User: The target is an HTH luxR-type domain-containing protein from Pseudomonadota, possibly a single domain of it: MNDAFHVEPLSCREKEMLKSLFNGISNREIAGRLFVSENTVKFHLKNIYSKLGVGNRLQAINAARALRLID
The starting binder is a nanobody: QVQLVESGGGLVQAGGSLRLSCAASGIEIRTYHMAWYRQDPGKQRALVARIAIVGSTNYDDSVKGRFTISRDNAKNTVHLQMNSLKPEDTAVYYCNARSPLSPLDYWGQGTQVTVSS

Modelled complex:
Amino acid sequence: MNDAFHVEPLSCREKEMLKSLFNGISNREIAGRLFVSENTVKFHLKNIYSKLGVGNRLQAINAARALRLID
Amino acid sequence: QVQLVESGGGLVQAGGSLRLSCAASGIEIRTYHMAWYRQDPGKQRALVARIAIVGSTNYDDSVKGRFTISRDNAKNTVHLQMNSLKPEDTAVYYCNARSPLSPLDYWGQGTQVTVSS
Repeated sequence: MNDAFHVEPLSCREKEMLKSLFNGISNREIAGRLFVSENTVKFHLKNIYSKLGVGNRLQAINAARALRLID
Repeated sequence: QVQLVESGGGLVQAGGSLRLSCAASGIEIRTYHMAWYRQDPGKQRALVARIAIVGSTNYDDSVKGRFTISRDNAKNTVHLQMNSLKPEDTAVYYCNARSPLSPLDYWGQGTQVTVSS
């Protein structure tokens, strides 16, 4: 059995993307700011959700608050 | 100084129940993913159950429906309710804490669970 909790922590880029979610910035806007496609943003969000143990945007925002990454 | 202290292990007959506890000090578990691992002689530690910072849980297939992980952030404790115990559940059980913000994790000393037939 794999140890899912040996997965790397959030990267600096992932932390910044998570902060953008809290500020209401859409995937399209995030993609524009990072010069990547919306599909690339979705891929990163999936990884962020996995690392936080959440399944959706609202849960991710709640996790970010608990981690003191946002006000 | 961070410590995780397991308790609640012991000897129990097959079909019985145990409740393991993990008391944390030096950290607030609210910001940690918490997990229980087991170690069989001569093997590496294997994940049994985990509970994320927002409360979502995952279980090894062998324990689904029999074991329940829970956390109490106010008391800084994590529990593993072990029901319908089988001899193959015999192992040392370890508490683990891991932050999504850091590669460092913490381990307890382990508690022995022995299930007799």
Where do they meet?

Model: At a largely hydrophobic surface of helices and loops. Numbering is sequential along each chain, with no antibody scheme. In the binder's CDR1, Thr31 rests on target Leu67 and His33 hydrogen-bonds to the backbone of target Lys51. CDR2 residues Ala52, Ile53 and Val54 cover target Gly53, Val54, Ala63 and Leu67. In CDR3, Arg98 forms a salt bridge with target Asp3, Pro100 makes a backbone hydrogen bond with target Leu10, and Leu101 lies against target Leu67 and Leu69.

All structures and effects on binding here are computed from a model of the complex, not measured.

User: What happens with Arg50→Phe and Leu101→Pro together?

Model: The pair is predicted to impair binding. Originally, binder Arg50 touches target Phe5 and binder Leu101 meets the target's leucines, but the mutant cannot be placed reliably. Proline may shorten the reach of CDR3 or distort it, though either replacement could be responsible. The starting design remains the template, the best design so far on which each mutant is built.

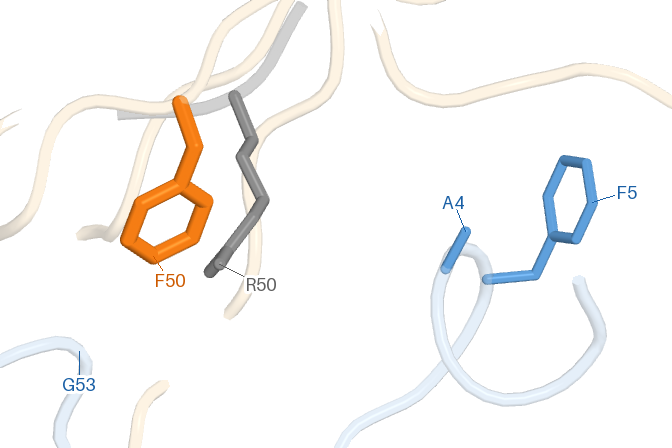
Arg50→Phe is shown near target Ala4, Phe5 and Gly53, with the old side chain gray, the new one orange and target residues blue. The close-ups each come from a single predicted structure, whose polar contacts are dashed; the text goes by what most predictions agree on, which may be fewer bonds.

User: What about Ala52→Met?

Model: Computed binding goes up. Alanine at this CDR2 position reaches only target Gly53, while methionine also meets Val7 and Leu52, probably burying more nonpolar surface. Elsewhere, binder His33 gains contact with target Val7, binder Arg50 hydrogen-bonds to the backbone of target Phe5, and the backbone of binder Leu101 bonds to target Lys15. This mutant becomes the template.

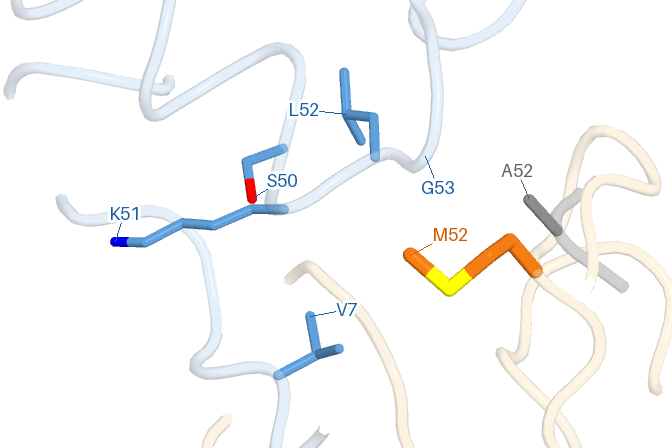
Ala52→Met is shown with target Val7, Leu52 and Gly53.

User: And Met52→Tyr at the same position?

Model: This mutant is expected to be a stronger binder still. Tyrosine touches the same target Val7, Leu52 and Gly53, while binder His33 loses its packing against target Val7, as does binder Arg50 against target Phe5. The contacts alone don't explain the gain, but a rigid ring may cover the patch better than a flexible chain. Tyr52 is carried forward.

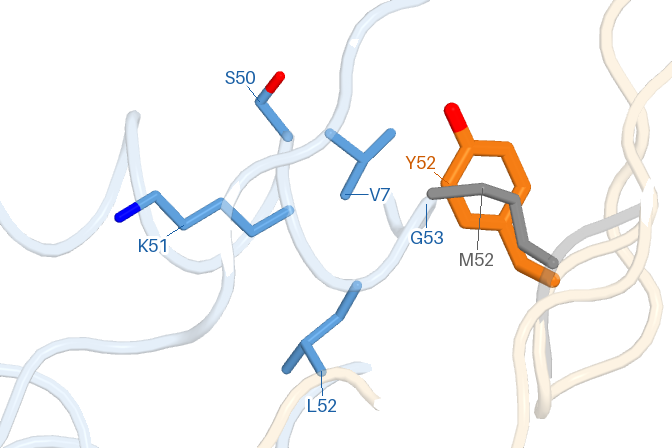
Met52→Tyr appears beside target Val7, Leu52 and Gly53.

User: What does Ser56→Ala do?

Model: It leaves predicted binding about the same. Serine in CDR2 hydrogen-bonds to the backbone of target Gly53, which alanine, lacking the hydroxyl, only grazes. Binder Val54 also loses contact with target Val54, while binder His33 regains target Val7. The hydrogen bond may be worth little because water can satisfy the same groups. The template keeps Ser56.

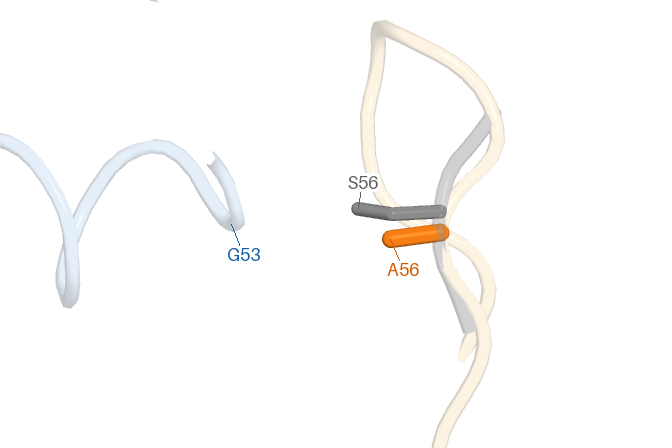
Ser56→Ala is drawn next to target Gly53.

User: How does Leu101→His fare?

Model: It is expected to reduce affinity sharply. Leucine nestles against target Lys15, Leu67 and Leu69, with its backbone bonded to Lys15. The mutant has no dependable docked arrangement, so its contacts are unknown. A polar ring is plausibly a poor match for leucines and the hydrocarbon stem of a lysine. Leu101 stays.

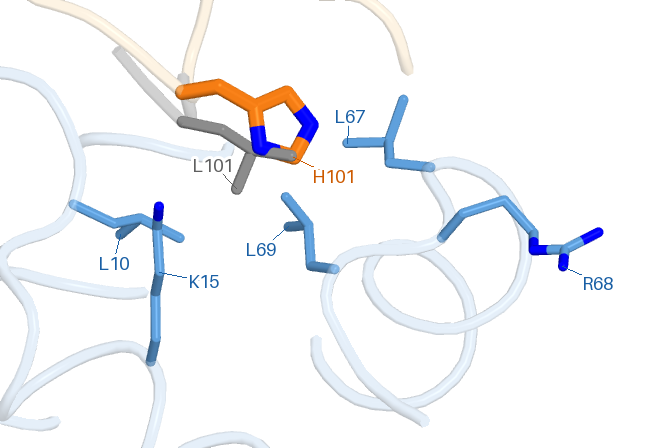
Leu101→His is shown among target Lys15, Leu67 and Leu69.

User: Suppose Tyr52→Met is combined with Ile53→Val?

Model: Computed binding goes down. Methionine retains target Val7, Leu52 and Gly53, and binder His33 again touches target Val7. Valine, a carbon shorter than isoleucine, holds target Leu67 but loses Ala63. Since methionine already ranks below tyrosine at 52, the cost of valine itself is uncertain. Neither replacement is kept.

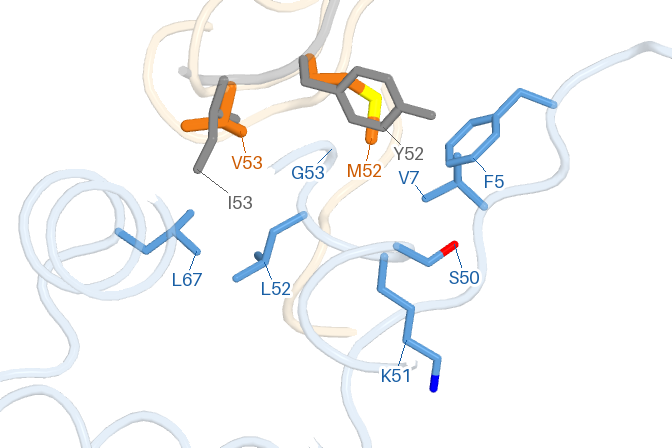
Tyr52→Met and Ile53→Val are shown with target Val7, Leu52, Gly53 and Leu67.

User: What about Ile53→Trp?

Model: The mutant is expected to be a much weaker binder. Isoleucine fits against target Ala63 and Leu67, whereas the tryptophan version finds no convincing position on the target. The bulky indole may simply lack room against that helix. The template retains Ile53.

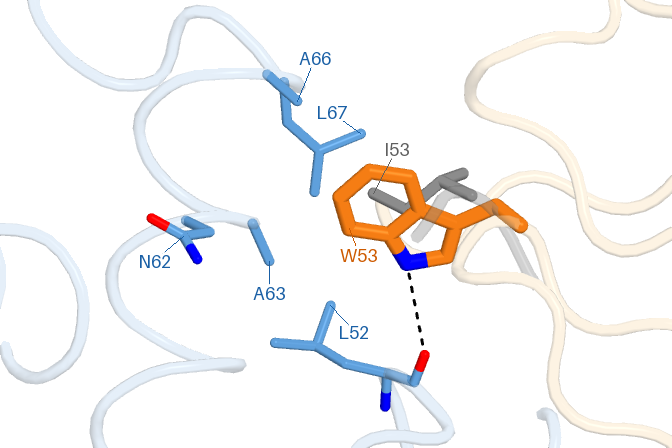
Ile53→Trp appears with target Ala63, Ala66 and Leu67.

User: And Tyr52→Arg?

Model: That is predicted to impair binding severely. Tyrosine covers target Val7, Leu52 and Gly53, and with arginine the complex is too uncertain to assign contacts. Arginine is long, but burying its charge on a nonpolar patch is likely to be costly. Tyr52 remains.

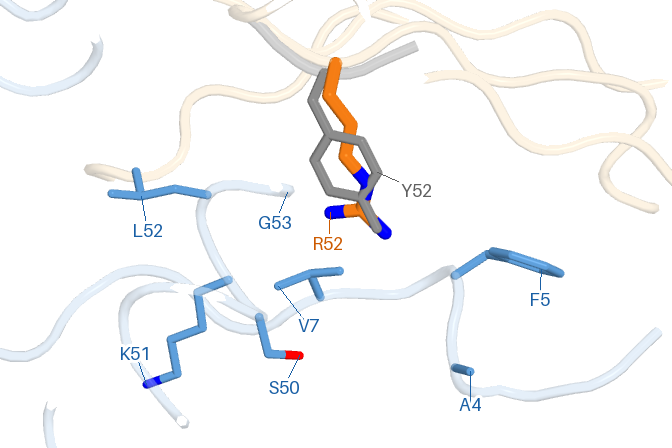
Tyr52→Arg is drawn near target Val7, Lys51, Leu52 and Gly53.

User: What is the effect of Leu101→Phe?

Model: It is expected to reduce affinity. Phenylalanine keeps target Leu69 and the backbone hydrogen bond to Lys15, and adds Leu10, but gives up leucine's packing with Lys15 and Leu67. Binder Thr31 and Pro100 also lose target Leu67, and binder Ile53 loses target Ala63. This suggests that the ring pushes the nanobody off that helix, so shape matters as well as hydrophobicity. The template is unchanged.

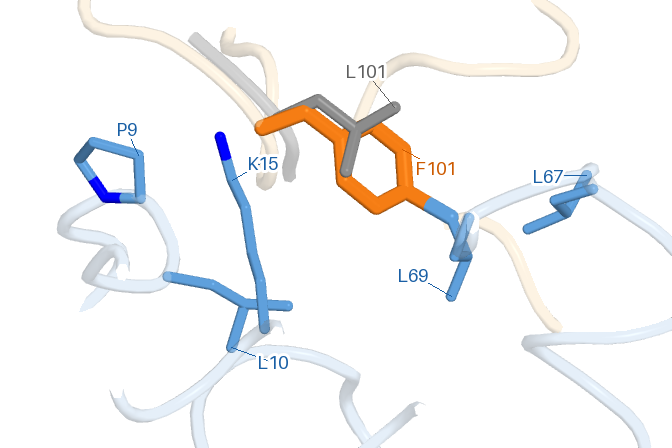
Leu101→Phe is shown with target Leu10, Lys15, Leu67 and Leu69.

User: How about Tyr52→Thr?

Model: Computed binding falls steeply. No trustworthy complex emerges to compare with tyrosine's contacts at target Val7, Leu52 and Gly53. Threonine is short, polar and branched near the backbone, so it probably cannot span that surface. The template keeps tyrosine.

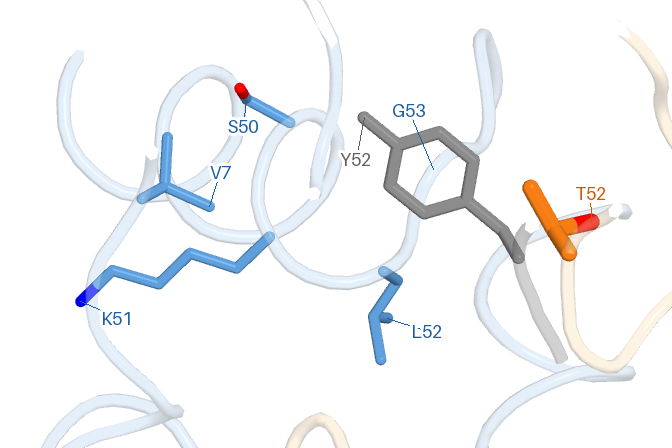
Tyr52→Thr appears alongside target Val7, Leu52 and Gly53.

User: What do Val54→Met and Pro103→Asp do together?

Model: They are predicted to improve binding greatly. In CDR2, methionine keeps valine's contacts with target Val54 and Ala63 and extends to Asn62. In CDR3, aspartate only skims target Pro9, as proline does. Methionine's longer reach is the visible difference, but aspartate could alter the loop's flexibility or electrostatics, so the gain belongs to the pair. Both enter the template.

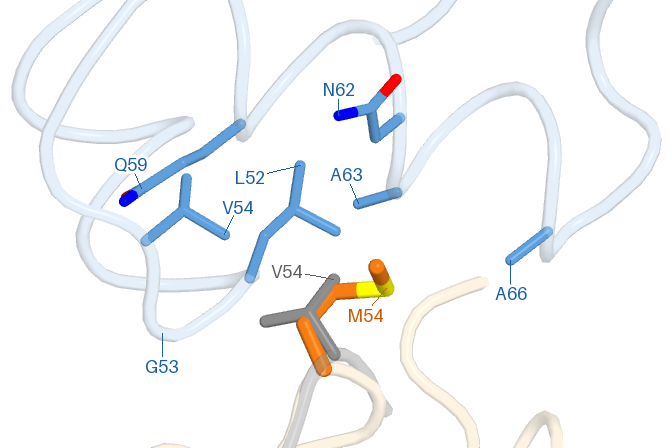
Val54→Met is shown with target Val54, Asn62 and Ala63.

User: And Tyr52→Gly with Leu101→Val?

Model: A far weaker binder is expected. Glycine has no side chain and makes no lasting contact where tyrosine covers target Val7, Leu52 and Gly53. Valine preserves the backbone bond to target Lys15 and contact with Leu69, but no longer lies against Lys15 or Leu67. Both replacements remove nonpolar contact, and their shares of the loss cannot be separated. Neither is adopted.

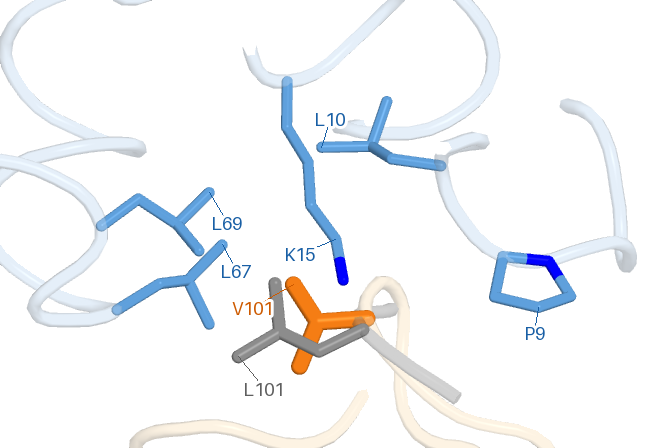
Leu101→Val is drawn with target Lys15, Leu67 and Leu69.

User: What happens with Tyr59→Ile?

Model: Predicted binding hardly moves. Neither residue at this end of CDR2 is in steady contact with the target, which probably explains the tolerance. Binder Arg98 picks up a contact with target His6, without evident benefit. The template keeps Tyr59.

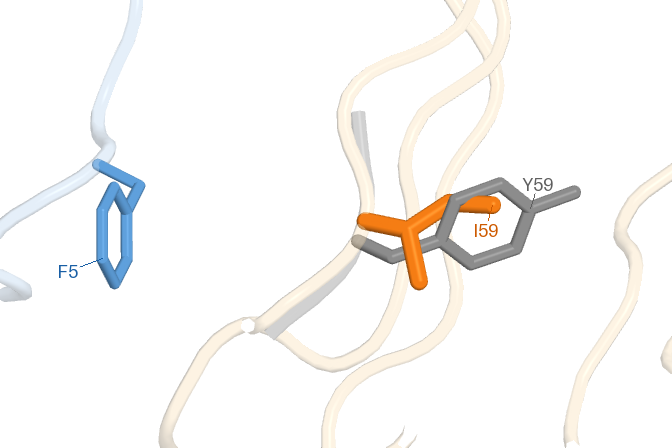
Tyr59→Ile is shown with target Phe5.

User: And Tyr59→Glu?

Model: Affinity is expected to stay about level. Glutamate, like tyrosine, makes no persistent contact with the target, so its charge can presumably remain in water. The replacement is not carried forward.

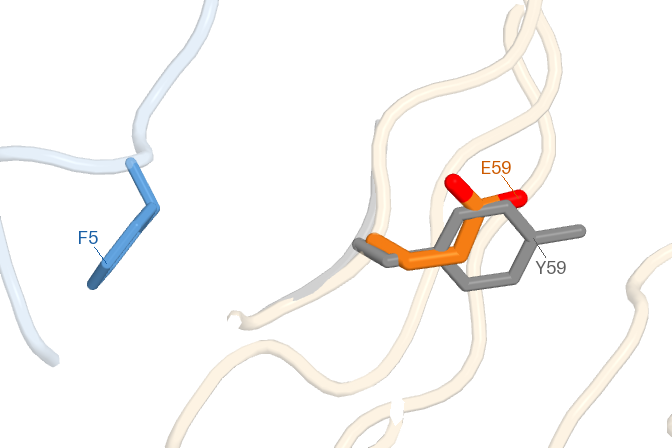
Tyr59→Glu is drawn with target Phe5.

User: What about Ile53→Leu plus Ser102→Asn?

Model: Computed binding is essentially unchanged. Leucine keeps target Leu67 and trades Ala63 for Leu52, while binder His33 gains target Val7. Asparagine in CDR3, like serine, merely brushes target Pro9. An aliphatic side chain of the same size thus seems acceptable at 53, at least in this pairing. The template stays as it is.

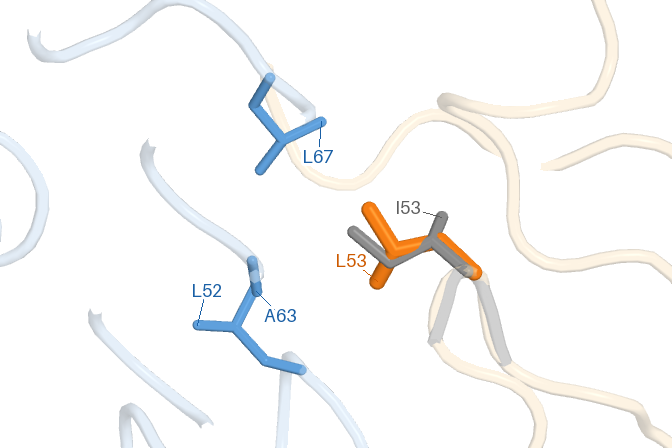
Ile53→Leu appears among target Leu52, Ala63 and Leu67.

User: How does Asn58→Ser compare?

Model: It is predicted to bind about as well as the template. Asparagine in CDR2 has only a glancing contact with target Phe5, and the shorter serine has no steady one, suggesting that this touch contributes little. Asn58 is retained.

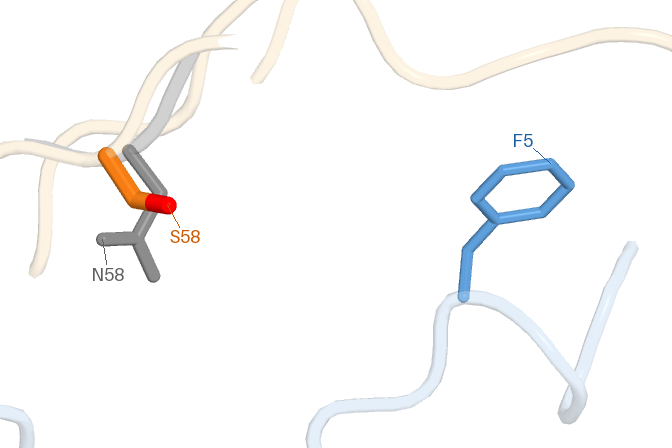
Asn58→Ser is shown with target Phe5.

User: What does Asp103→Asn do?

Model: No real change in affinity is expected. Both side chains make only slight contact with target Pro9. Because asparagine is similar in shape but neutral, the negative charge appears unnecessary for the earlier gain, although the removal of proline could still matter. Asp103 stays.

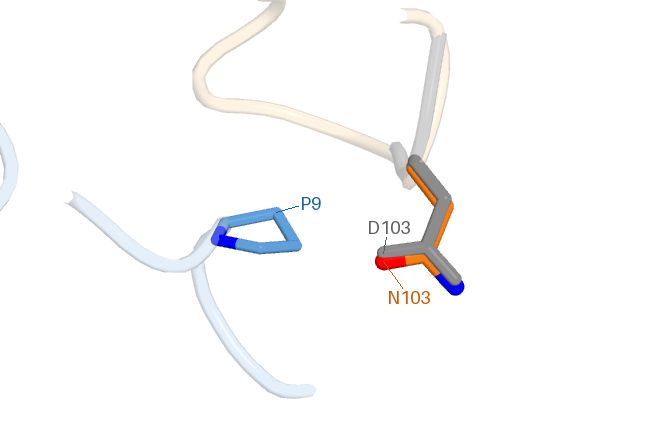
Asp103→Asn appears near target Pro9.

User: Which design comes out best overall?

Model: The one carrying Ala52→Tyr, Val54→Met and Pro103→Asp: QVQLVESGGGLVQAGGSLRLSCAASGIEIRTYHMAWYRQDPGKQRALVARIYIMGSTNYDDSVKGRFTISRDNAKNTVHLQMNSLKPEDTAVYYCNARSPLSDLDYWGQGTQVTVSS
It is expected to be a much stronger binder than the starting nanobody, with moderate confidence in the modelled interface.

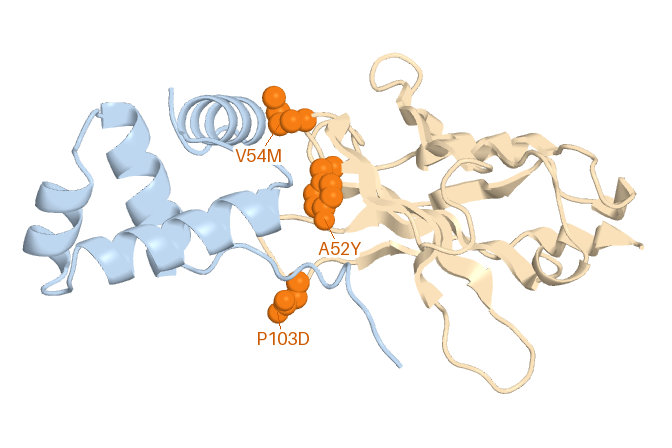
The whole final complex is shown with the target pale blue, the binder pale orange and side chains that differ from the start as orange spheres.

User: So what does this target want from a binder?

Model: The predictions favor closely fitted nonpolar contact from CDR2 and CDR3. Binder position 52 does best with a large, uncharged side chain over target Val7, Leu52 and Gly53, with tyrosine ahead of methionine. Position 53 suits a medium aliphatic residue against target Leu67. Methionine at 54, reaching target Val54, Asn62 and Ala63, is favored in combination with Pro103→Asp. At 101, leucine is the best fit tried for target Lys15, Leu67 and Leu69.

Around this core, binder His33, Arg50, Ser56 and Pro100 hydrogen-bond to the target backbone, though the Ser56 bond appears dispensable. Positions 58, 59 and 102 seem tolerant, and 103 accepts aspartate or asparagine. The predictions argue against arginine or small residues at 52, tryptophan at 53, and histidine or phenylalanine at 101.